# Shaping a minibinder against a VOC domain-containing protein

A surface that mixes oily and charged side chains poses a chemical problem: a binder must cover the nonpolar groups without burying polar ones unpaired. This site, on a VOC domain-containing protein from the Parcubacteria group, spreads such a mixture across β-strands, loops and helices.

Target sequence: MIAHVSIHVLNYEKSKDFYTKALAPLGYEVVMDMSQHKVTGFGVKGMPDFWIIERKENSGGEHAAILVGDKSMVDKFYKAALEAGGKDNGAPGIREEYSPDYYAAFIFDLDGNNIEAVCFK

Starting 66-residue binder: NLVIRFYIFDEEDMERFKKAMRDWAQKYLGITEEEFKEMMKEYGFENSEGVVALMYELAELLRELR

Structure prediction before any mutation:
């Protein structure tokens, strides 16, 4: 399975800085930088699968989940996202209502989009 | 790593991605507008699967140059 998501952001430059910092603990880096078009693709090992695109209307309220390798990565994402200016939407922990092995953290980005890091076990 | 696939496209996003990919490919790969049009025909830009496939191809080409 391949994840591909576009997140609408209100301010491209601020959100690019936010995601650069928040996604770094997950091994993400800027892969395709299309700043002239207010678009950036982040990815691991040169494969972009997390995109931001500036849109002045209808930004916020979107949800993306990033599957990560272990609980430590979930914890590091949460910390880095908050330090970069995100807002808490669910501290790292087991989400028993989903499944016994579902370990996740949730944050709001600068525009209120719900970004989740999750691992199983 | 398991990657969960989600597509979030509407018509406005689709057109902006096409335009951005064209300009990016020209700037970083030296792919002409005509070559890019041929790639779009090959991958089929009628749906998100074709756009994703072309995007991965462009990313792969860049990785080979680095």
């Amino acid at each position: 399975m391949i994840a591909h998501v576009s997140i609408h952001v209100l301010n491209y430059e601020k959100s690019k800085d936010f995601y650069t910092k928040a996604l770094a603990p997950l091994g993400y880096e800027v892969v395709m930088d299309m700043s002239q078009h207010k678009v950036t693709g982040f990815g691991v090992k040169g494969m972009p699968d997390f995109w931001i695109i500036e849109r002045k209307e209808n930004s916020g309220g979107e949800h993306a989940a990033i599957l990560v390798g272990d609980k430590s990565m979930v914890d590091k994402f949460y910390k880095a996202a908050l330090e970069a200016g995100g807002k808490d939407n669910g501290a790292p922990g087991i989400r028993e209502e989903y499944s016994p092995d579902y370990y996740a953290a949730f944050i709001f980005d600068l525009d209120g989009n719900n970004i989740e890091a999750v691992c199983f076990k | 790593n398991l990657v969960i696939r989600f597509y979030i496209f509407d018509e406005e996003d689709m057109e902006r991605f096409k335009k951005a990919m064209r300009d990016w490919a020209q700037k970083y790969l030296g792919i002409t507008e005509e070559e890019f049009k041929e790639m779009m025909k090959e991958y089929g830009f009628e749906n998100s699967e074709g756009v994703v496939a072309l995007m991965y191809e462009l990313a792969e080409l860049l990785r080979e140059l680095r």

Every structure and binding effect described here is computed, not measured. Each step mutates the parent, the best binder so far, and is compared with it. The starting design has no reliably predicted binding mode.

## 1. Arg16Ile/Tyr56Asp

With Arg16Ile/Tyr56Asp, the modelled interface improves, and this variant becomes the parent. A defined pose emerges: Ile16, in the binder's first helix, rests against target Ile53, while Asp56, in the third, hydrogen-bonds to target His4. Both pairings make chemical sense, but their contributions cannot be separated.

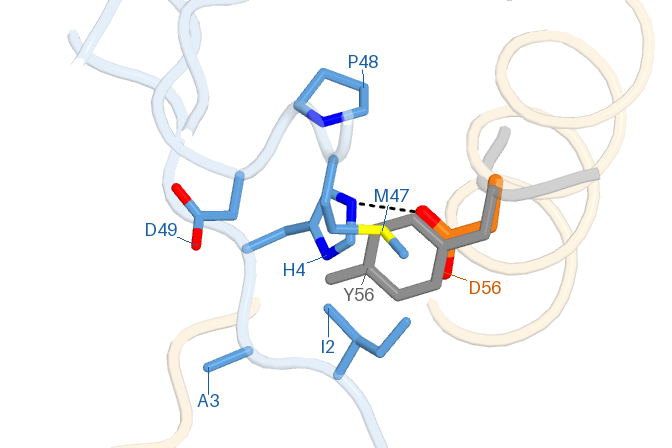
Tyr56Asp near target His4, Met47 and Pro48, with the old side chain gray, the new one orange and target residues blue. In every panel, a dashed line is a polar contact in that particular model; only those that persist from model to model count as bonds in the text.

## 2. Ala59Leu

Ala59Leu leaves the modelled interface essentially unchanged, so the parent stays. The larger third-helix side chain keeps target Pro48 and also reaches Val31 and Met32. However, binder Asp56 loses its hydrogen bond and binder Arg63 stops packing against target Gly46, which may cancel the gain.

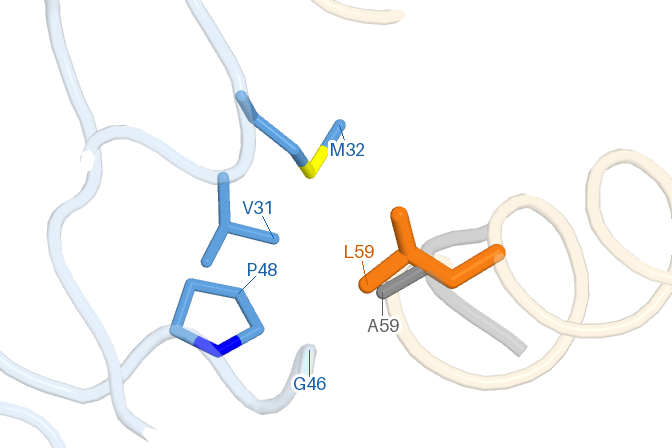
Ala59Leu with target Val31, Met32, Gly46 and Pro48.

## 3. Glu12Gln

After Glu12Gln, the modelled interface is about the same, and the mutation is not kept. Glu12, in the first helix, forms a salt bridge with target Arg55 but lies near the like-charged target Glu57. Glutamine hydrogen-bonds to the same arginine, plausibly trading some attraction for less repulsion.

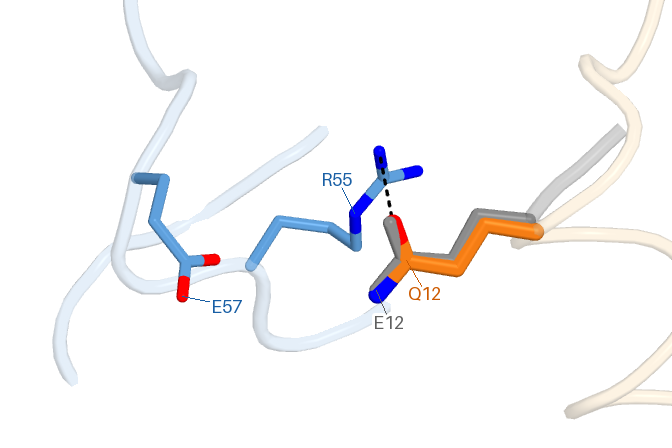
Glu12Gln with target Arg55 and Glu57.

## 4. Phe6Ser/Glu12Gln/Ala20Ile/Met55Trp

Phe6Ser/Glu12Gln/Ala20Ile/Met55Trp makes the modelled interface deteriorate sharply, and the set is dropped. No dependable pose remains. In the parent, Phe6 only grazes the target, Ala20 sits against target Met34 and His37, and Met55 meets target Trp51. Since Glu12Gln is tolerated alone, crowding at binder position 20 or 55 is a possible cause.

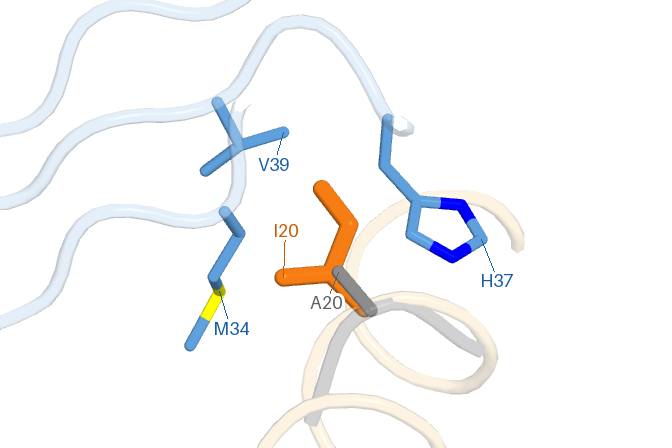
Ala20Ile, overlaid on the parent's pose, with target Met34, His37 and Val39.

## 5. Tyr7Met/Glu12Asp/Asp13Ser/Glu49Gly

Under Tyr7Met/Glu12Asp/Asp13Ser/Glu49Gly, the modelled interface deteriorates greatly, and the parent stands. The variant has no trustworthy pose. Binder Tyr7 and Glu49 make little or no contact, whereas Asp13 hydrogen-bonds to target His8 and joins Glu12 in pairing with target Arg55. Removing one carboxylate and shortening the other may undo this cluster, though glycine could also loosen the third helix.

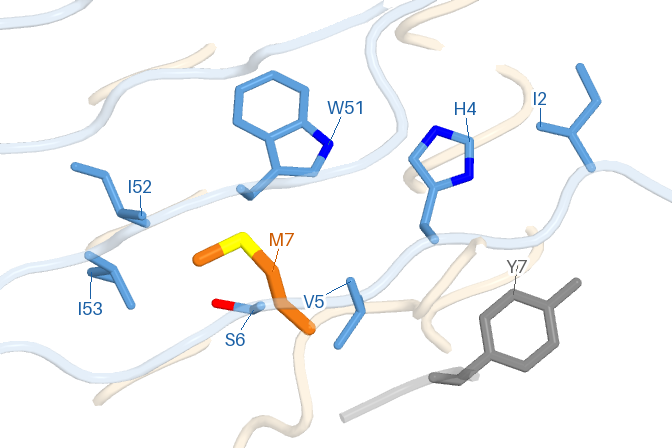
Tyr7Met, overlaid on the parent's pose, near target His4, Val5 and Ser6.

## 6. Ala20Met

Ala20Met has no clear effect on the modelled interface and is set aside. Methionine keeps the first helix against target Met34 and His37 and extends to Val39 and Trp51, while binder Arg63 loses a hydrogen bond to the target backbone. A long, flexible side chain apparently fits without net benefit.

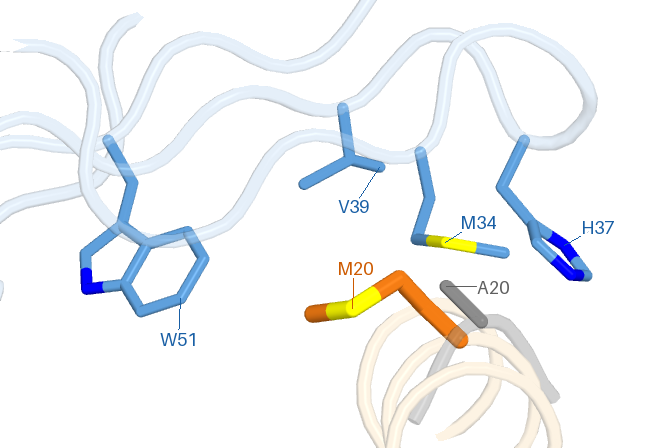
Ala20Met with target Met34, His37, Val39 and Trp51.

## 7. Glu12Leu/Phe17Ser/Met21Leu/Ala59Gln

The modelled interface deteriorates severely with Glu12Leu/Phe17Ser/Met21Leu/Ala59Gln, which is discarded. The pose becomes uncertain. Leucine cannot reproduce the salt bridge to target Arg55, and serine cannot cover target Val39, Trp51 and Ile53 as binder Phe17 does. Glutamine also puts a polar group where the parent touches target Pro48. Any of these could contribute.

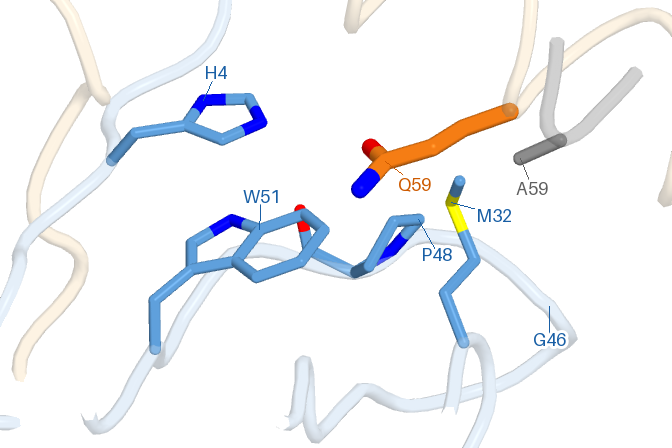
Ala59Gln, overlaid on the parent's pose, near target Met32, Gly46 and Pro48.

## 8. Lys19Pro

Lys19Pro improves the modelled interface and is carried forward. Both residues merely brush target His37, so contacts do not explain the result. Proline usually strains a helix, and here it might reshape the first helix usefully.

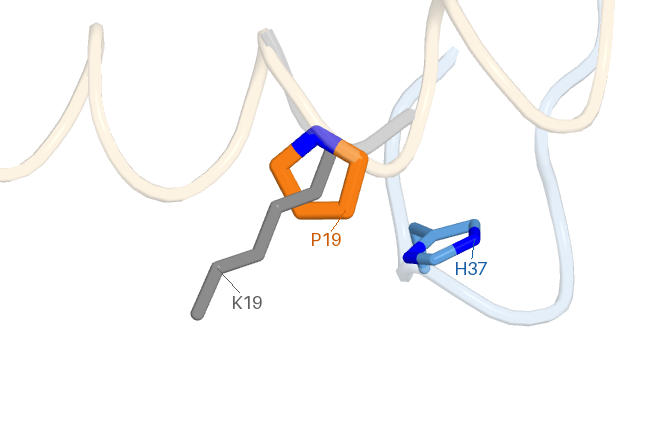
Lys19Pro with target His37.

## 9. Phe17Leu

With Phe17Leu, the modelled interface improves, giving a new parent. Leucine keeps target Val39 and Ile53 but gives up Trp51. Binder Phe9 now reaches target Ile53 and binder Met21 packs against target Met34, although binder Asp56 loses target Met47. The smaller side chain may let its neighbours settle closer.

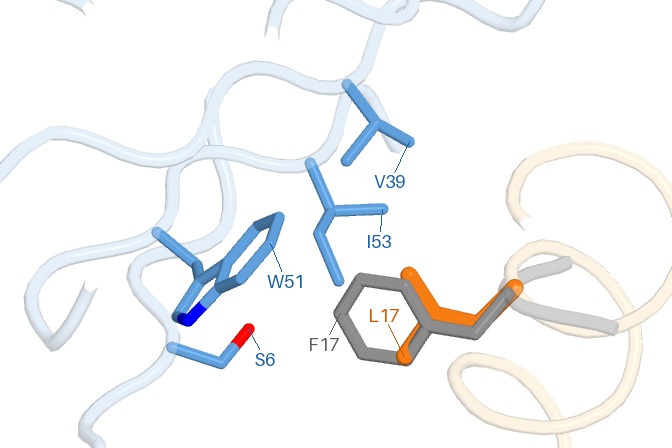
Phe17Leu with target Ser6, Val39, Trp51 and Ile53.

## 10. Asp10Tyr/Ala20Val/Met21Leu/Arg63Val

Asp10Tyr/Ala20Val/Met21Leu/Arg63Val causes the modelled interface to deteriorate drastically and is rejected. No reliable pose survives. The set removes the salt bridge from the binder's loop residue Asp10 to target Arg55, and the arginine that hydrogen-bonds to target Gly46. As in step 4, binder position 20 receives a β-branched residue, which may fit this helix less well than alanine or methionine, though neither step isolates it.

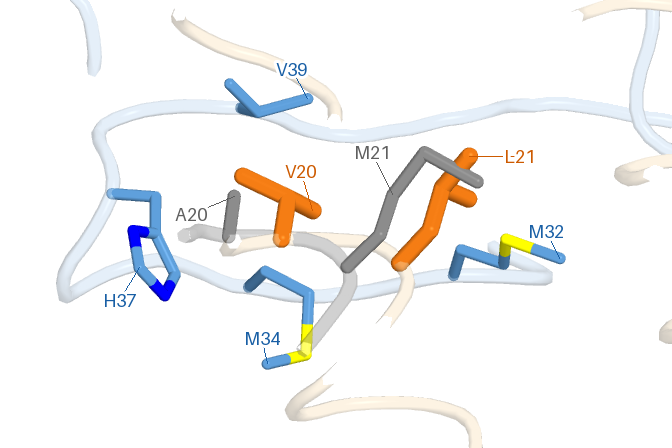
Ala20Val/Met21Leu with target Met32, Met34, His37 and Val39.

## 11. Met21Leu/Arg63Ile

For Met21Leu/Arg63Ile, the modelled interface improves, and both mutations are kept. Leu21 preserves the contact with target Met34. Ile63 gives up the hydrogen bond to target Gly46 but packs against Gly46 and Met47. Binder Asp56, Ala59 and Glu60 also gain target Met47, while binder Leu58 loses target Met32. Enclosing the exposed methionine with the third helix may be what helps.

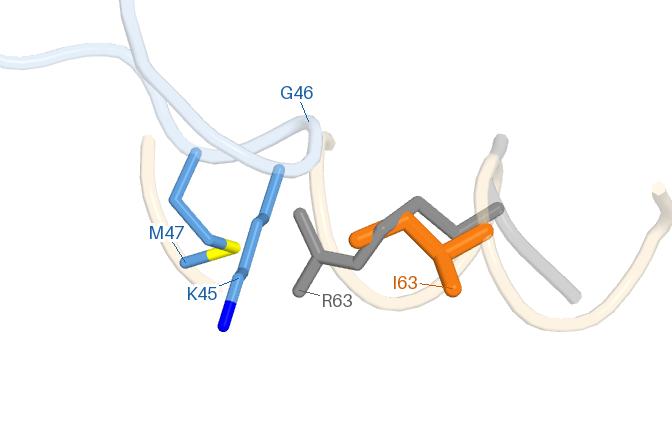
Arg63Ile with target Lys45, Gly46 and Met47.

## 12. Ile16Leu/Leu21Arg

Ile16Leu/Leu21Arg makes the modelled interface deteriorate heavily, so the parent is retained. The variant lacks a credible pose. The original residues cover target Ile53 and Met34, respectively. A charge against the nonpolar methionine seems the likelier problem, but the altered shape at binder position 16 may matter too.

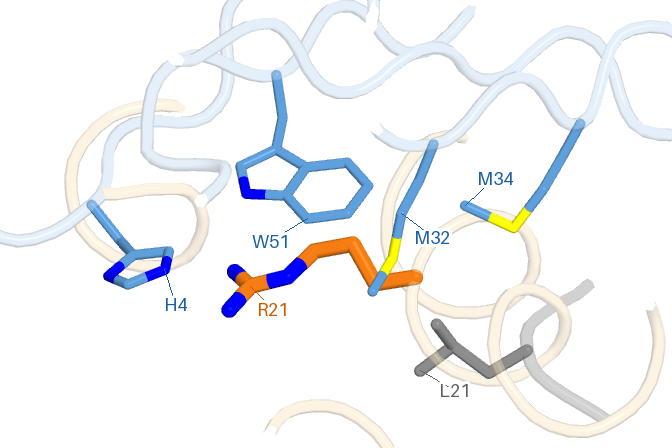
Leu21Arg, overlaid on the parent's pose, with target His4, Met32, Met34 and Trp51.

## 13. Asn1Ser/Lys18Arg/Val52Ser/Met55Ile

The modelled interface improves with Asn1Ser/Lys18Arg/Val52Ser/Met55Ile, and all four pass to the parent. Binder positions 1 and 18 make no lasting contact, and Ser52 touches target His4 as valine does. Ile55 keeps target His4 and Trp51 and adds Met32, while binder Leu17 gains Trp51. Closer hydrophobic packing is a plausible explanation, without any one mutation earning the credit.

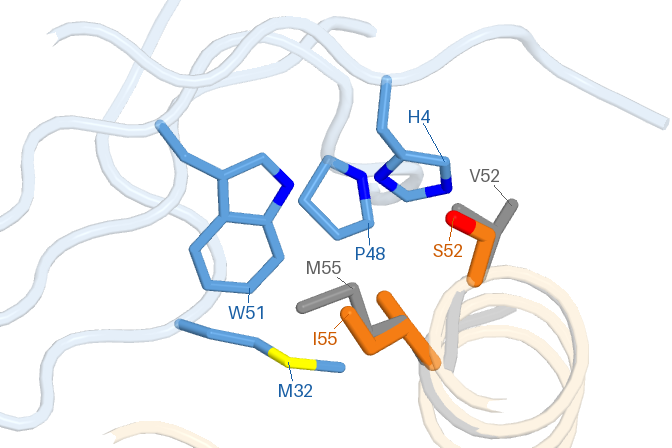
Met55Ile/Val52Ser with target His4, Met32, Pro48 and Trp51.

## 14. Leu2Gln/Ile4Tyr/Arg5Gly/Tyr7Asn

On introducing Leu2Gln/Ile4Tyr/Arg5Gly/Tyr7Asn, the modelled interface improves, and the variant becomes the parent. The binder's largely unengaged N-terminal segment now makes backbone hydrogen bonds: Gln2 with target Leu67, Tyr4 with target Ala65, and Asn7 with target Ser6. Tyr4 also packs against target Leu67, and Asn7 trades packing on target Val5 for a hydrogen bond to Glu62. Gly5 makes little contact but may supply the flexibility for this strand pairing.

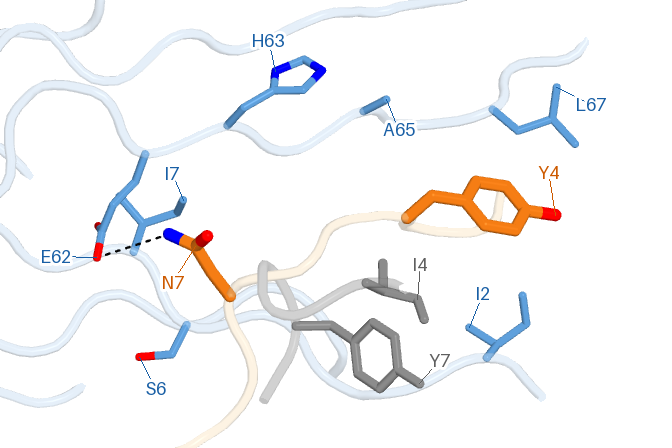
Tyr7Asn/Ile4Tyr near target Ser6, Glu62, Ala65 and Leu67.

## 15. Gln2Met/Ser52Gln

Gln2Met/Ser52Gln leaves the modelled interface roughly level and is not adopted. Met2 loses the backbone bond to target Leu67 and only skims target Ala65, while Gln52 adds a hydrogen bond to the backbone of target His4. The loss and gain may offset each other.

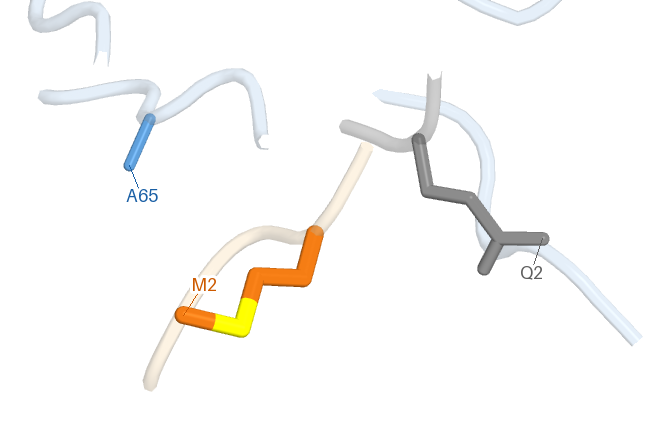
Gln2Met beside target Ala65, with the parent overlaid on the new pose.

## 16. Gln2Glu/Asp13Tyr

With Gln2Glu/Asp13Tyr, the modelled interface deteriorates steeply, and the parent stays. No convincing pose is found. Binder Asp13 hydrogen-bonds to target Ser6 and His8 and pairs with Arg55, a network that bulky, neutral tyrosine is unlikely to reproduce. This echoes step 5, although the new charge at binder position 2 cannot be excluded.

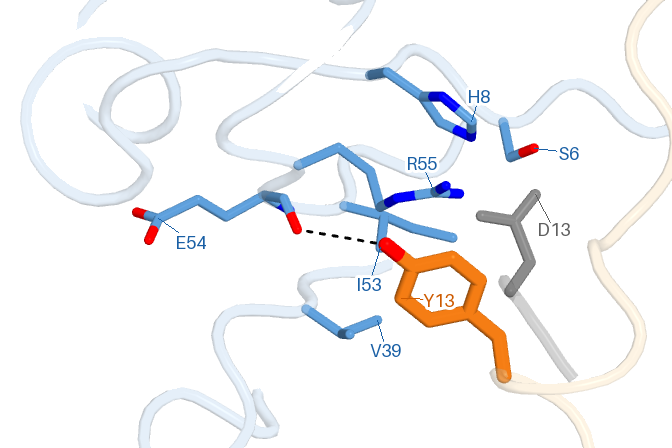
Asp13Tyr near target Ser6, His8, Ile53 and Arg55.

## What this target wants from a binder

The best design comes from step 14, and its confidently modelled interface improves greatly on the start.

Final sequence: SQVYGFNIFDEEDMEILRPALRDWAQKYLGITEEEFKEMMKEYGFENSEGVSALIDELAELLIELR

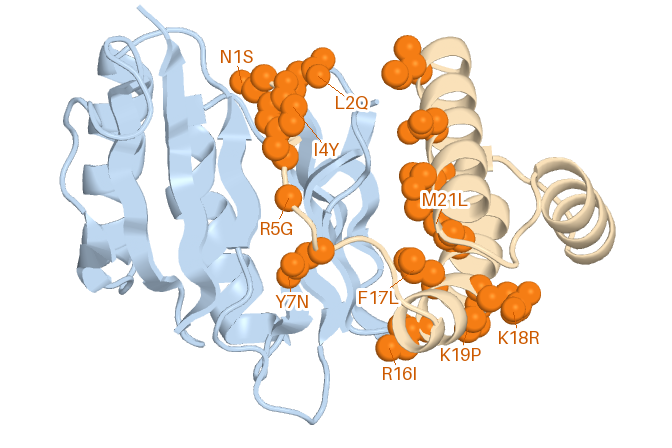
The final complex, with the target pale blue, the binder pale orange and side chains that differ from the start as orange spheres.

The predictions favor a hydrophobic core of medium-sized aliphatic side chains. Binder Ile16, Leu17, Leu21 and Ile55, supported by Phe9 and Trp24, cover target Met32, Met34, Trp51 and Ile53. Binder Ala59 and Ile63 meet the target loop around Met47, and proline is preferred to lysine at binder position 19.

Around that core, they favor specific polar partners: binder Asp10, Glu12 and Asp13 at target Arg55, binder Asp56 at target His4, and an N-terminal strand paired with the backbone of target Ala65 and Leu67. Binder position 12 also accepts glutamine.

Extra bulk at binder positions 20 and 59 brings no predicted gain. Replacing Asp10 or Asp13, β-branching at 20, serine at 17, arginine at 21 and tryptophan at 55 all appear in variants that lose their modelled pose. They are best avoided, with the caveat that each is tested only alongside other mutations.